Scientist: The target is the flagellar FliJ protein from Sphingomonadaceae: MKKILKSRQRILGMRETQLRIATGESAAARGSETNLEQRRDQLKALSVHMHKAGNDCREGRSLHAQLELVERLQRAGDQMETAIGQARQHTARMERQRIAAYQKREMADRLVGRAKTSVEAETDRKLSEQPRALPRRAMERSA

The starting antibody Fv, with its heavy (HC) and light (LC) chains each numbered sequentially, is: VH: EVQLLESGGGLVQPGGSLRLSCAASGLTISSYEMTWVRQAPGKGLEWVSGIIGNSGATYYADSVKGRFTISRDNSKNTLYLQMNSLRAEDTAVYYCAKGKNLLNPFAYWGQGTLVTVSS VL: DIQMTQSPSSLSASVGDRVTITCRSSQGVAMYLAWYQQKPEKAPQSLIYAASFRSSGVPSRFSGSGSGTDFTLTISNLQPEDFATYYCQQNLNYPYTFGGGTKVEIK

The two are predicted to dock like this:
């Protein structure tokens, strides 16, 4: 009976480690998603900045090169939407894995609790082989 | 002038550990991404790990995840790579690299340090 | 993971020639595509970042173009010092990935 408790405590420890790993992976996926969103926003902000600088430029070749760069930055920003969408899907997958790991850890924790209850029940049986007044449950029945 | 200087490479047996260092001068390592890239003898380049300058978030290639740890010490302006449970396939020259701006995350490279994992 | 396919794997060219190296990604990488030059026994050096921007000190005979999935490095007026291996790299998404390299031999 104590061997079963020790075995279930080992399993709980493993599930806790797996939950920590899955939690870290979900957080990293969210961090990557946020990083891509920031990069997209920065490309679009740079595009706006370069457009304003080009409006101050009076040289025709310099203005043409500036406008071409602005268009390339805008196109790159728009292309980021596909990468961001893929990152959001990856984050969702990692979060599902974290939830599954949490559920496995919760189940292992309940099994440890059941094993502890069984060990306590056996201890109480050994103590009840000596004559002693019954506890609270016997009083509730007579009420 | 920006310089990155790797050190800590050497010969180690499989299962062993090494810590690589990358000392930076002429720049602050806490701005923009710093990374480790490796190259096995006669092979191409492989990204190993990176650390984001502001947030300190870390990322790893699947081949090293759980065995390698990237870190930095801002007071020493130094990037580290702790390599544990080394394998023969980890044999490579290890380079550190540093970003310069949002568009150029690999602007500066060190000279490399050789790690050989052999019985 | 984003795979980077680089071609050719090697080429020979004469001084003064124009050479073109291509790089294709398995997914769109926007403009987060870089080119590196590595000479024998040396560290890689940045040539091109963000698809088309020359790194500091890089001669104007090196140019990059492309966006999305298809990218090109062009070396005009090839010089003897351009003997090297060239790598493309996407740096949009982790893990960052490199092409297999192109060895350029001057003949």
């Amino acid at each position: 009976m104590k061997k079963i408790l020790k075995s279930r405590q080992r399993i709980l420890g493993m599930r806790e480690t797996q939950l920590r790993i899955a939690t870290g992976e979900s957080a990293a996926a969210r961090g990557s998603e946020t990083n891509l969103e920031q990069r997209r926003d920065q490309l679009k902000a740079l595009s706006v900045h370069m457009h304003k600088a080009g409006n101050d430029c009076r040289e025709g070749r310099s203005l043409h090169a500036q406008l071409e760069l602005v268009e390339r930055l805008q196109r790159a920003g728009d292309q980021m939407e596909t990468a961001i969408g893929q990152a959001r899907q990856h984050t969702a997958r990692m979060e599902r894995q974290r939830i599954a790991a949490y559920q496995k850890r919760e189940m292992a924790d309940r099994l440890v609790g059941r094993a502890k209850t069984s060990v306590e029940a056996e201890t109480d049986r050994k103590l009840s082989e000596q004559p002693r007044a019954l506890p609270r449950r016997a009083m509730e029945r007579s009420a | 002038e920006v310089q990155l200087l790797e050190s800590g490479g050497g010969l180690v047996q499989p299962g062993g550990s090494l810590r690589l260092s990358c000392a930076a001068s002429g720049l602050t390592i806490s701005s923009y991404e710093m990374t480790w890239v490796r190259q096995a003898p006669g092979k191409g380049l492989e990204w190993v790990s990176g650390i984001i300058g502001n947030s300190g978030a870390t990322y790893y290639a699947d081949s090293v995840k759980g065995r390698f740890t990237i870190s930095r010490d801002n007071s020493k302006n130094t990037l580290y790579l702790q390599m544990n449970s080394l394998r023969a396939e980890d044999t490579a020259v290890y380079y550190c690299a540093k970003g310069k701006n949002l568009l150029n995350p690999f602007a500066y490279w060190g000279q490399g340090t050789l790690v050989t994992v052999s019985s | 993971d984003i795979q980077m396919t680089q071609s050719p794997s090697s080429l020979s060219a004469s001084v003064g020639d124009r050479v073109t190296i291509t790089c294709r990604s398995s997914q769109g990488v926007a403009m987060y595509l870089a080119w590196y030059q590595q000479k024998p026994e040396k560290a890689p050096q940045s040539l091109i970042y963000a698809a088309s921007f020359r790194s500091s000190g890089v001669p104007s005979r090196f140019s990059g173009s492309g966006s999305g999935t298809d990218f090109t490095l062009t070396i005009s007026n090839l010089q003897p010092e351009d003997f090297a291996t060239y790598y493309c790299q996407q740096n949009l998404n982790y893990p960052y990935t490199f092409g297999g390299g192109t060895k350029v031999e001057i003949k």

Colleague: All structures and binding effects here come from predicted complexes and assessments of their interfaces, not from measurements.

Scientist: What happens with HC G99A + LC A30S + LC S52L + LC N91D?

Colleague: The calculation favors it, and it becomes the incumbent. In CDR-L3, LC D91 keeps the backbone hydrogen bond to target R39 and adds a salt bridge. In CDR-L1, LC A30 simply rested against target A76, whereas serine hydrogen-bonds to its backbone and touches target M80. LC S52L, in CDR-L2, gives up a hydrogen bond to target R72, and HC 99 makes no lasting contact either way. The new polar links may help, but no substitution can take sole credit.

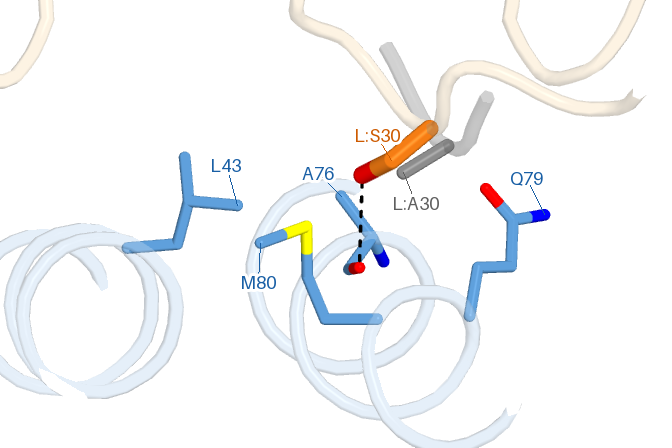
LC A30S is shown near target A76 and M80, with the old side chain gray, the new one orange and target residues blue. Each close-up shows one of several predicted models, with close polar atoms joined by dashes; some don't hold up in repeat predictions, and the text doesn't count them.

Scientist: And LC Y32R, in CDR-L1?

Colleague: It is a poorer predicted binder, so the incumbent stays. Tyrosine lay against target R39, L43 and M80 and hydrogen-bonded to the R39 backbone. Arginine finds no stable partner, and the antibody docks differently. A positive charge probably sits badly between a target arginine and hydrophobic side chains.

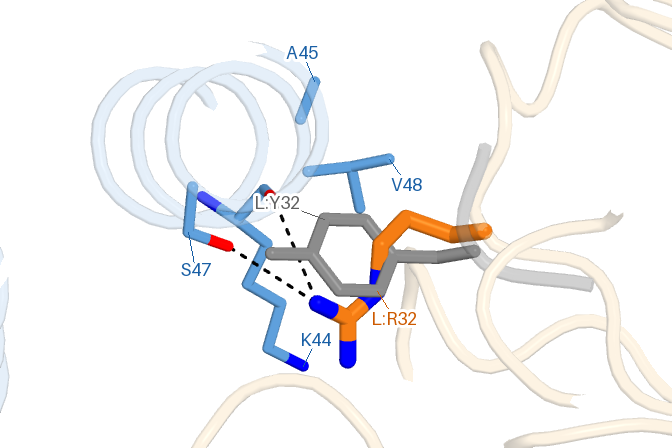
LC Y32R is shown near target K44, S47 and V48, with the old binder overlaid on the new pose.

Scientist: What about leucine there, LC Y32L?

Colleague: The predicted effect is positive, and this is the new incumbent. Leucine retains target R39 and M80 while giving up L43 and the hydrogen bond. Nearby, LC F53 gains target L73, and LC S30 loses M80. I infer that nonpolar contact with the methionine and the arginine's aliphatic stem matters more than tyrosine's hydrogen bond.

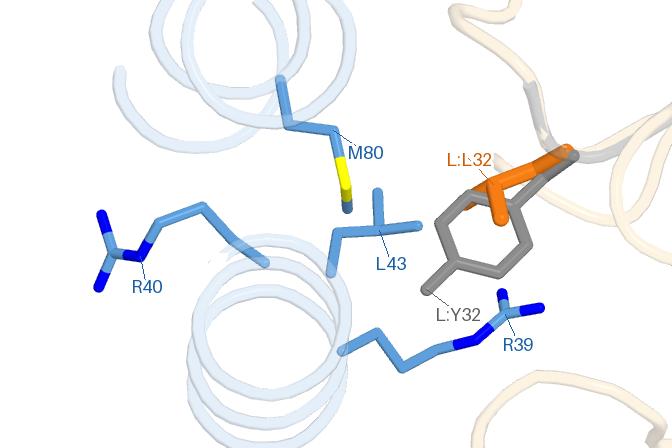
LC Y32L is shown with target R39, L43 and M80.

Scientist: How does HC L103P fare, in CDR-H3?

Colleague: It is strongly disfavored by the calculation. Leucine nestled against target Q42 and L43, while proline ends up at target T23 in a different binding arrangement. Proline shortens the side chain, removes a backbone NH and restricts the loop, any of which could undermine the original fit.

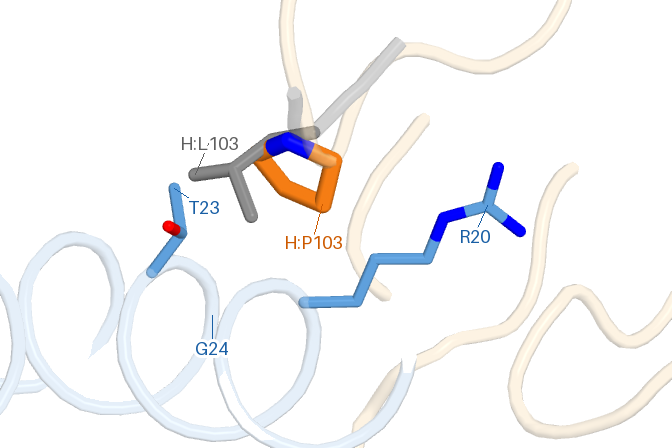
HC L103P is shown near target R20, T23 and G24, with the old binder overlaid on the new pose.

Scientist: Does LC L52W change anything?

Colleague: It is predicted to be neutral, so leucine stays. Leucine only grazed target L69 and R72. The larger tryptophan makes real contact with L69, but HC L102 loses target Q42. This position seems to have room for bulk without rewarding it.

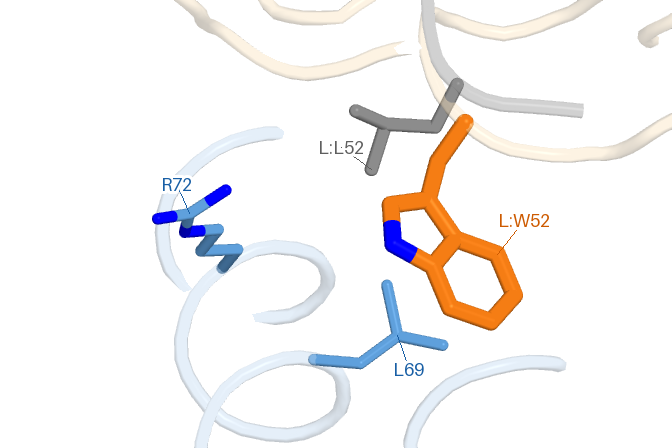
LC L52W is shown with target L69 and R72.

Scientist: What of HC I52P + LC L32D?

Colleague: That candidate is computed to be very unfavorable. HC I52, in CDR-H2, leaned on target N35, and LC L32 on target R39 and M80. No reliable complex emerges, so I cannot describe new contacts. Aspartate may be poorly accommodated beside the methionine, or proline may distort its loop.

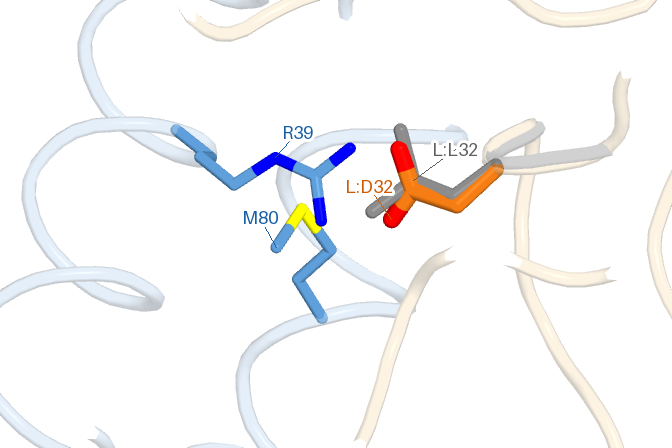
LC L32D is shown near target R39 and M80, with the variant superimposed on the earlier design's pose.

Scientist: And HC L102Q + LC F53L?

Colleague: The predicted effect is strongly negative. In CDR-H3, glutamine preserves leucine's contacts with target Q38, R39 and Q42, even adding hydrogen bonds to Q38 and Q42. In CDR-L2, however, LC F53 covered target L46 and L73, and leucine merely brushes L46. LC S30 also loses its bond to target A76, and LC M31 leaves L73. The thinner hydrophobic contact may be the cost, though the substitutions cannot be separated.

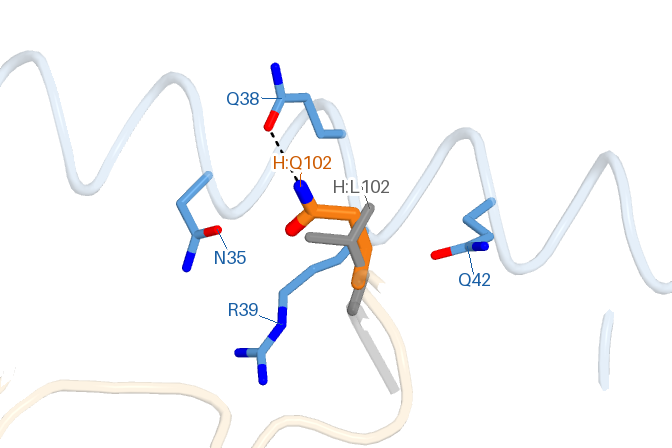
HC L102Q is shown with target Q38, R39 and Q42.

Scientist: What does HC N54S + LC D91E do?

Colleague: The calculation is essentially indifferent, and the incumbent stands. HC 54, in CDR-H2, loses only a marginal contact with target Q38. LC E91 keeps the backbone hydrogen bond to target R39 but not the salt bridge. LC L32 also lets go of R39, while LC Y96 gains a hydrogen bond to it, which may compensate.

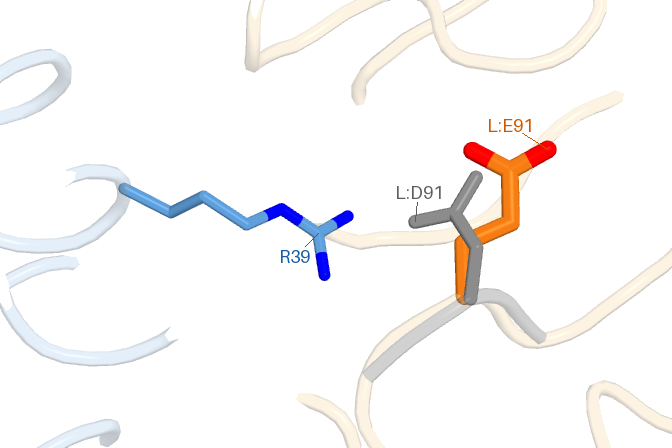
LC D91E is shown with target R39.

Scientist: How about LC L52I?

Colleague: Its predicted effect is neutral, and it is not kept. Isoleucine skims target L69 and R72 just as leucine does. With so little contact, moving the side chain's branch point probably matters little.

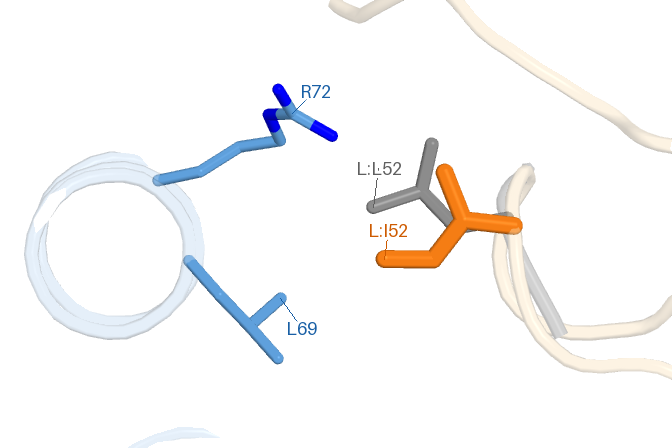
LC L52I is shown with target L69 and R72.

Scientist: What comes of HC Y59L + HC L103V?

Colleague: It is a much poorer predicted binder. HC Y59, in CDR-H2, lay against target A28 and S32 and hydrogen-bonded to their backbone. Leucine lacks both ring and hydroxyl, and hardly reaches A28. Valine at HC 103 still meets target Q42 and L43. Losing tyrosine is the more visible damage, but the shorter valine could contribute.

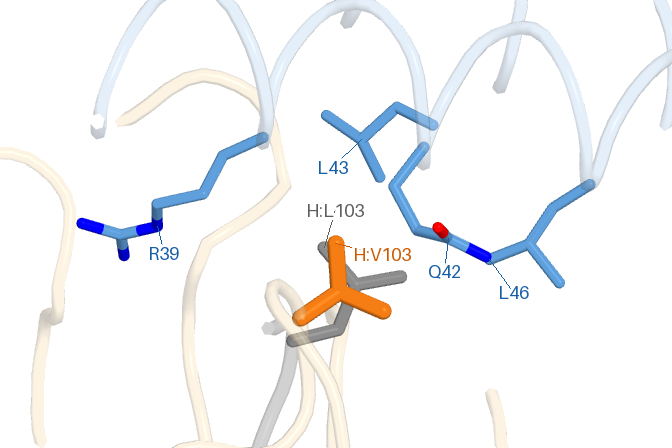
HC L103V is shown with target R39, Q42, L43 and L46.

Scientist: And LC L92G by itself, in CDR-L3?

Colleague: It is predicted to be highly deleterious. Leucine sat against target M80 and A83, and with glycine the antibody has no dependable placement. Removing the side chain takes away hydrophobic contact and may loosen the loop that also carries LC D91.

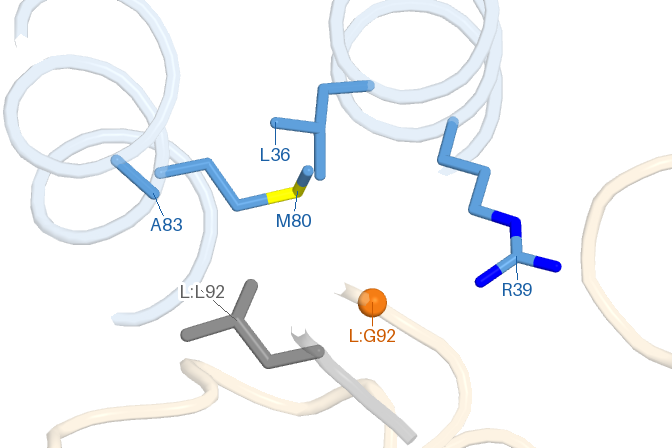
LC L92G is shown with target L36, R39, M80 and A83.

Scientist: What about HC I52E + HC Y59F + HC L103V + LC L92A?

Colleague: The calculation heavily disfavors it, and no credible docking appears. It puts a charge where isoleucine met target N35, removes the hydroxyl available to the target backbone at A28 and S32, and shortens the leucines facing target L43 and M80. Alanine at LC 92 may share glycine's problem, but blame cannot be assigned.

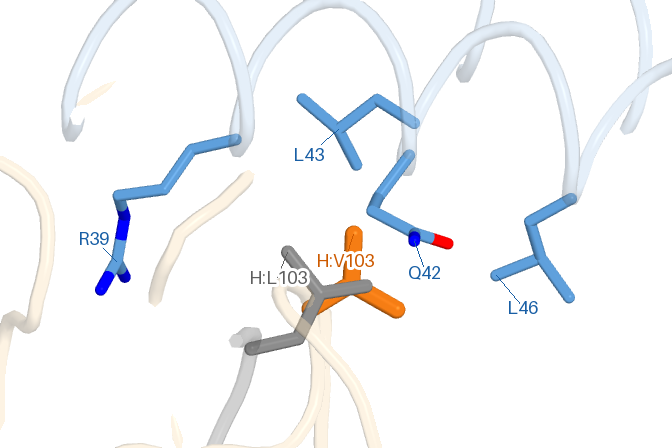
HC L103V is shown with target R39, Q42, L43 and L46.

Scientist: How is HC L102W judged?

Colleague: It is computed to be unfavorable. Tryptophan keeps leucine's contacts with target Q38, R39 and Q42 and adds a backbone hydrogen bond to Q42, while LC D91 settles more closely against R39. These contacts do not explain the decline, so an extra bond is no guarantee of improvement.

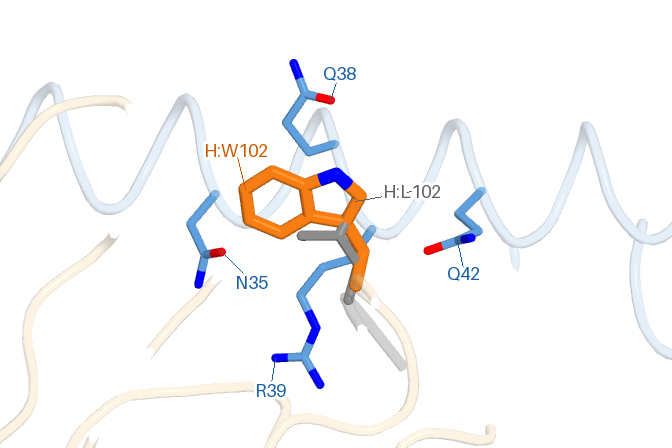
HC L102W is shown with target Q38, R39 and Q42.

Scientist: And HC N101D + HC L102I, both in CDR-H3?

Colleague: The predicted effect is severely negative. HC N101 had no consistent target partner, while HC L102 rested along target Q38, R39 and Q42. The variant's placement is too uncertain to read contacts from. The added charge, or isoleucine's branching next to the backbone, might reshape the loop.

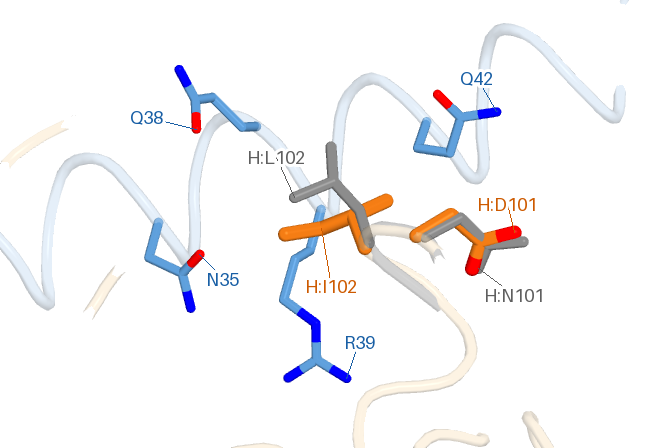
HC N101D + HC L102I is shown near target Q38, R39 and Q42, with the variant superimposed on the earlier design's pose.

Scientist: What happens with LC D91E + LC L92D?

Colleague: This is a far poorer predicted binder, with no trustworthy complex. The original pair held target R39 through aspartate, and target M80 and A83 through leucine. Since LC D91E is tolerated alongside HC N54S, suspicion falls on LC L92D, which offers a carboxylate to a hydrophobic patch. Adjacent negative charges could also be at fault.

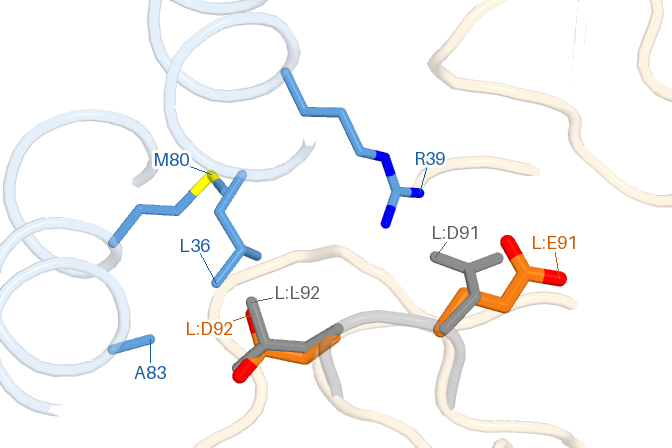
LC D91E + LC L92D is shown near target R39, M80 and A83, with the variant superimposed on the earlier design's pose.

Scientist: What about HC I52Q + LC L52E?

Colleague: It is predicted to be beneficial and becomes the incumbent. HC Q52 trades isoleucine's contact with target N35 for a seat against target G31, hydrogen-bonding to a backbone left accessible by glycine's lack of a side chain. LC E52 replaces leucine's glancing contacts with a salt bridge to target R72. Both look chemically well matched, and either could supply the gain.

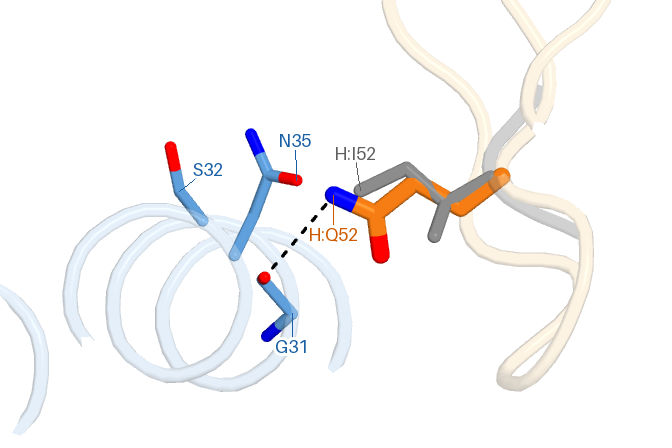
HC I52Q is shown with target G31, S32 and N35.

Scientist: And LC L32F + LC E52L?

Colleague: The calculation finds little difference, so the incumbent remains. Phenylalanine keeps target R39 and M80 and adds L43. LC 52 exchanges its salt bridge with target R72 for contact with L69, and LC L92 loses target A83. The effects may cancel, or each may be small.

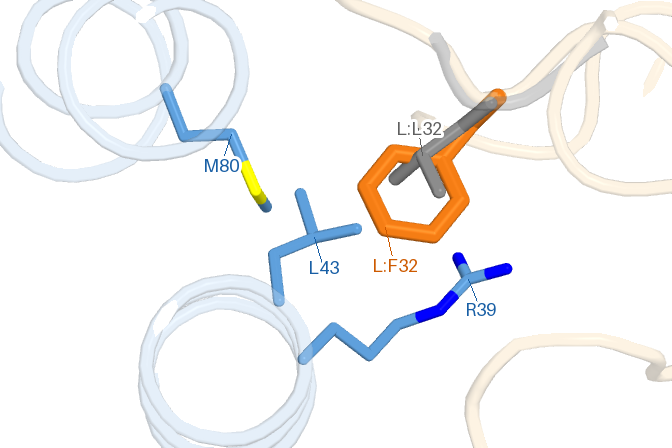
LC L32F is shown with target R39, L43 and M80.

Scientist: Which design comes out best overall?

Colleague: The one carrying HC I52Q + HC G99A + LC A30S + LC Y32L + LC S52E + LC N91D. It is a much better predicted binder than the start, although confidence in its interface is only moderate.

Its sequence is: VH: EVQLLESGGGLVQPGGSLRLSCAASGLTISSYEMTWVRQAPGKGLEWVSGIQGNSGATYYADSVKGRFTISRDNSKNTLYLQMNSLRAEDTAVYYCAKAKNLLNPFAYWGQGTLVTVSS VL: DIQMTQSPSSLSASVGDRVTITCRSSQGVSMLLAWYQQKPEKAPQSLIYAAEFRSSGVPSRFSGSGSGTDFTLTISNLQPEDFATYYCQQDLNYPYTFGGGTKVEIK

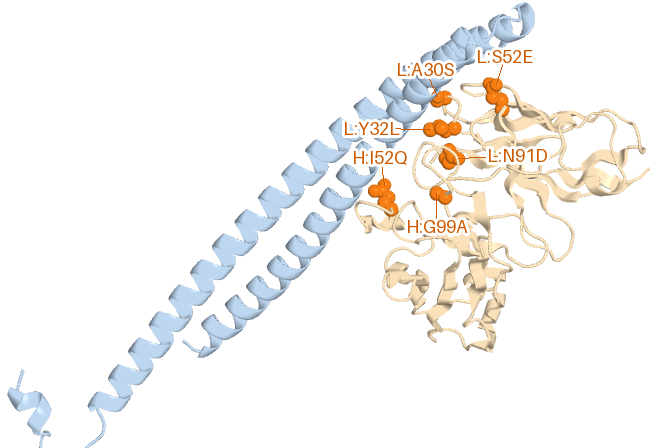
The whole final complex shows the target in pale blue, the binder in pale orange and the side chains that differ from the start as orange spheres.

Scientist: So what does this target want from a binder?

Colleague: The predictions favor hydrophobic cover for its helices, centered on target R39 and M80. LC 32 wants a nonpolar residue between those two: leucine, or perhaps phenylalanine. Leucine suits LC 92, against target L36, M80 and A83, and both HC 102 and HC 103, along target Q38, R39, Q42 and L43. LC M31 and LC F53 extend that cover toward target L73, though neither is varied alone.

Polar partners complete the favored design: LC D91 for target R39, LC E52 for target R72, and HC Q52, HC Y59 and LC S30 for the target backbone. Their individual shares are unresolved, and either salt bridge can be lost in a combination predicted to be neutral.

The predictions argue against arginine at LC 32, glycine at LC 92, tryptophan at HC 102 and proline at HC 103. Less certainly, they discourage aspartate at LC 32 or LC 92, and replacing the aromatic rings at HC 59 and LC 53 with leucine.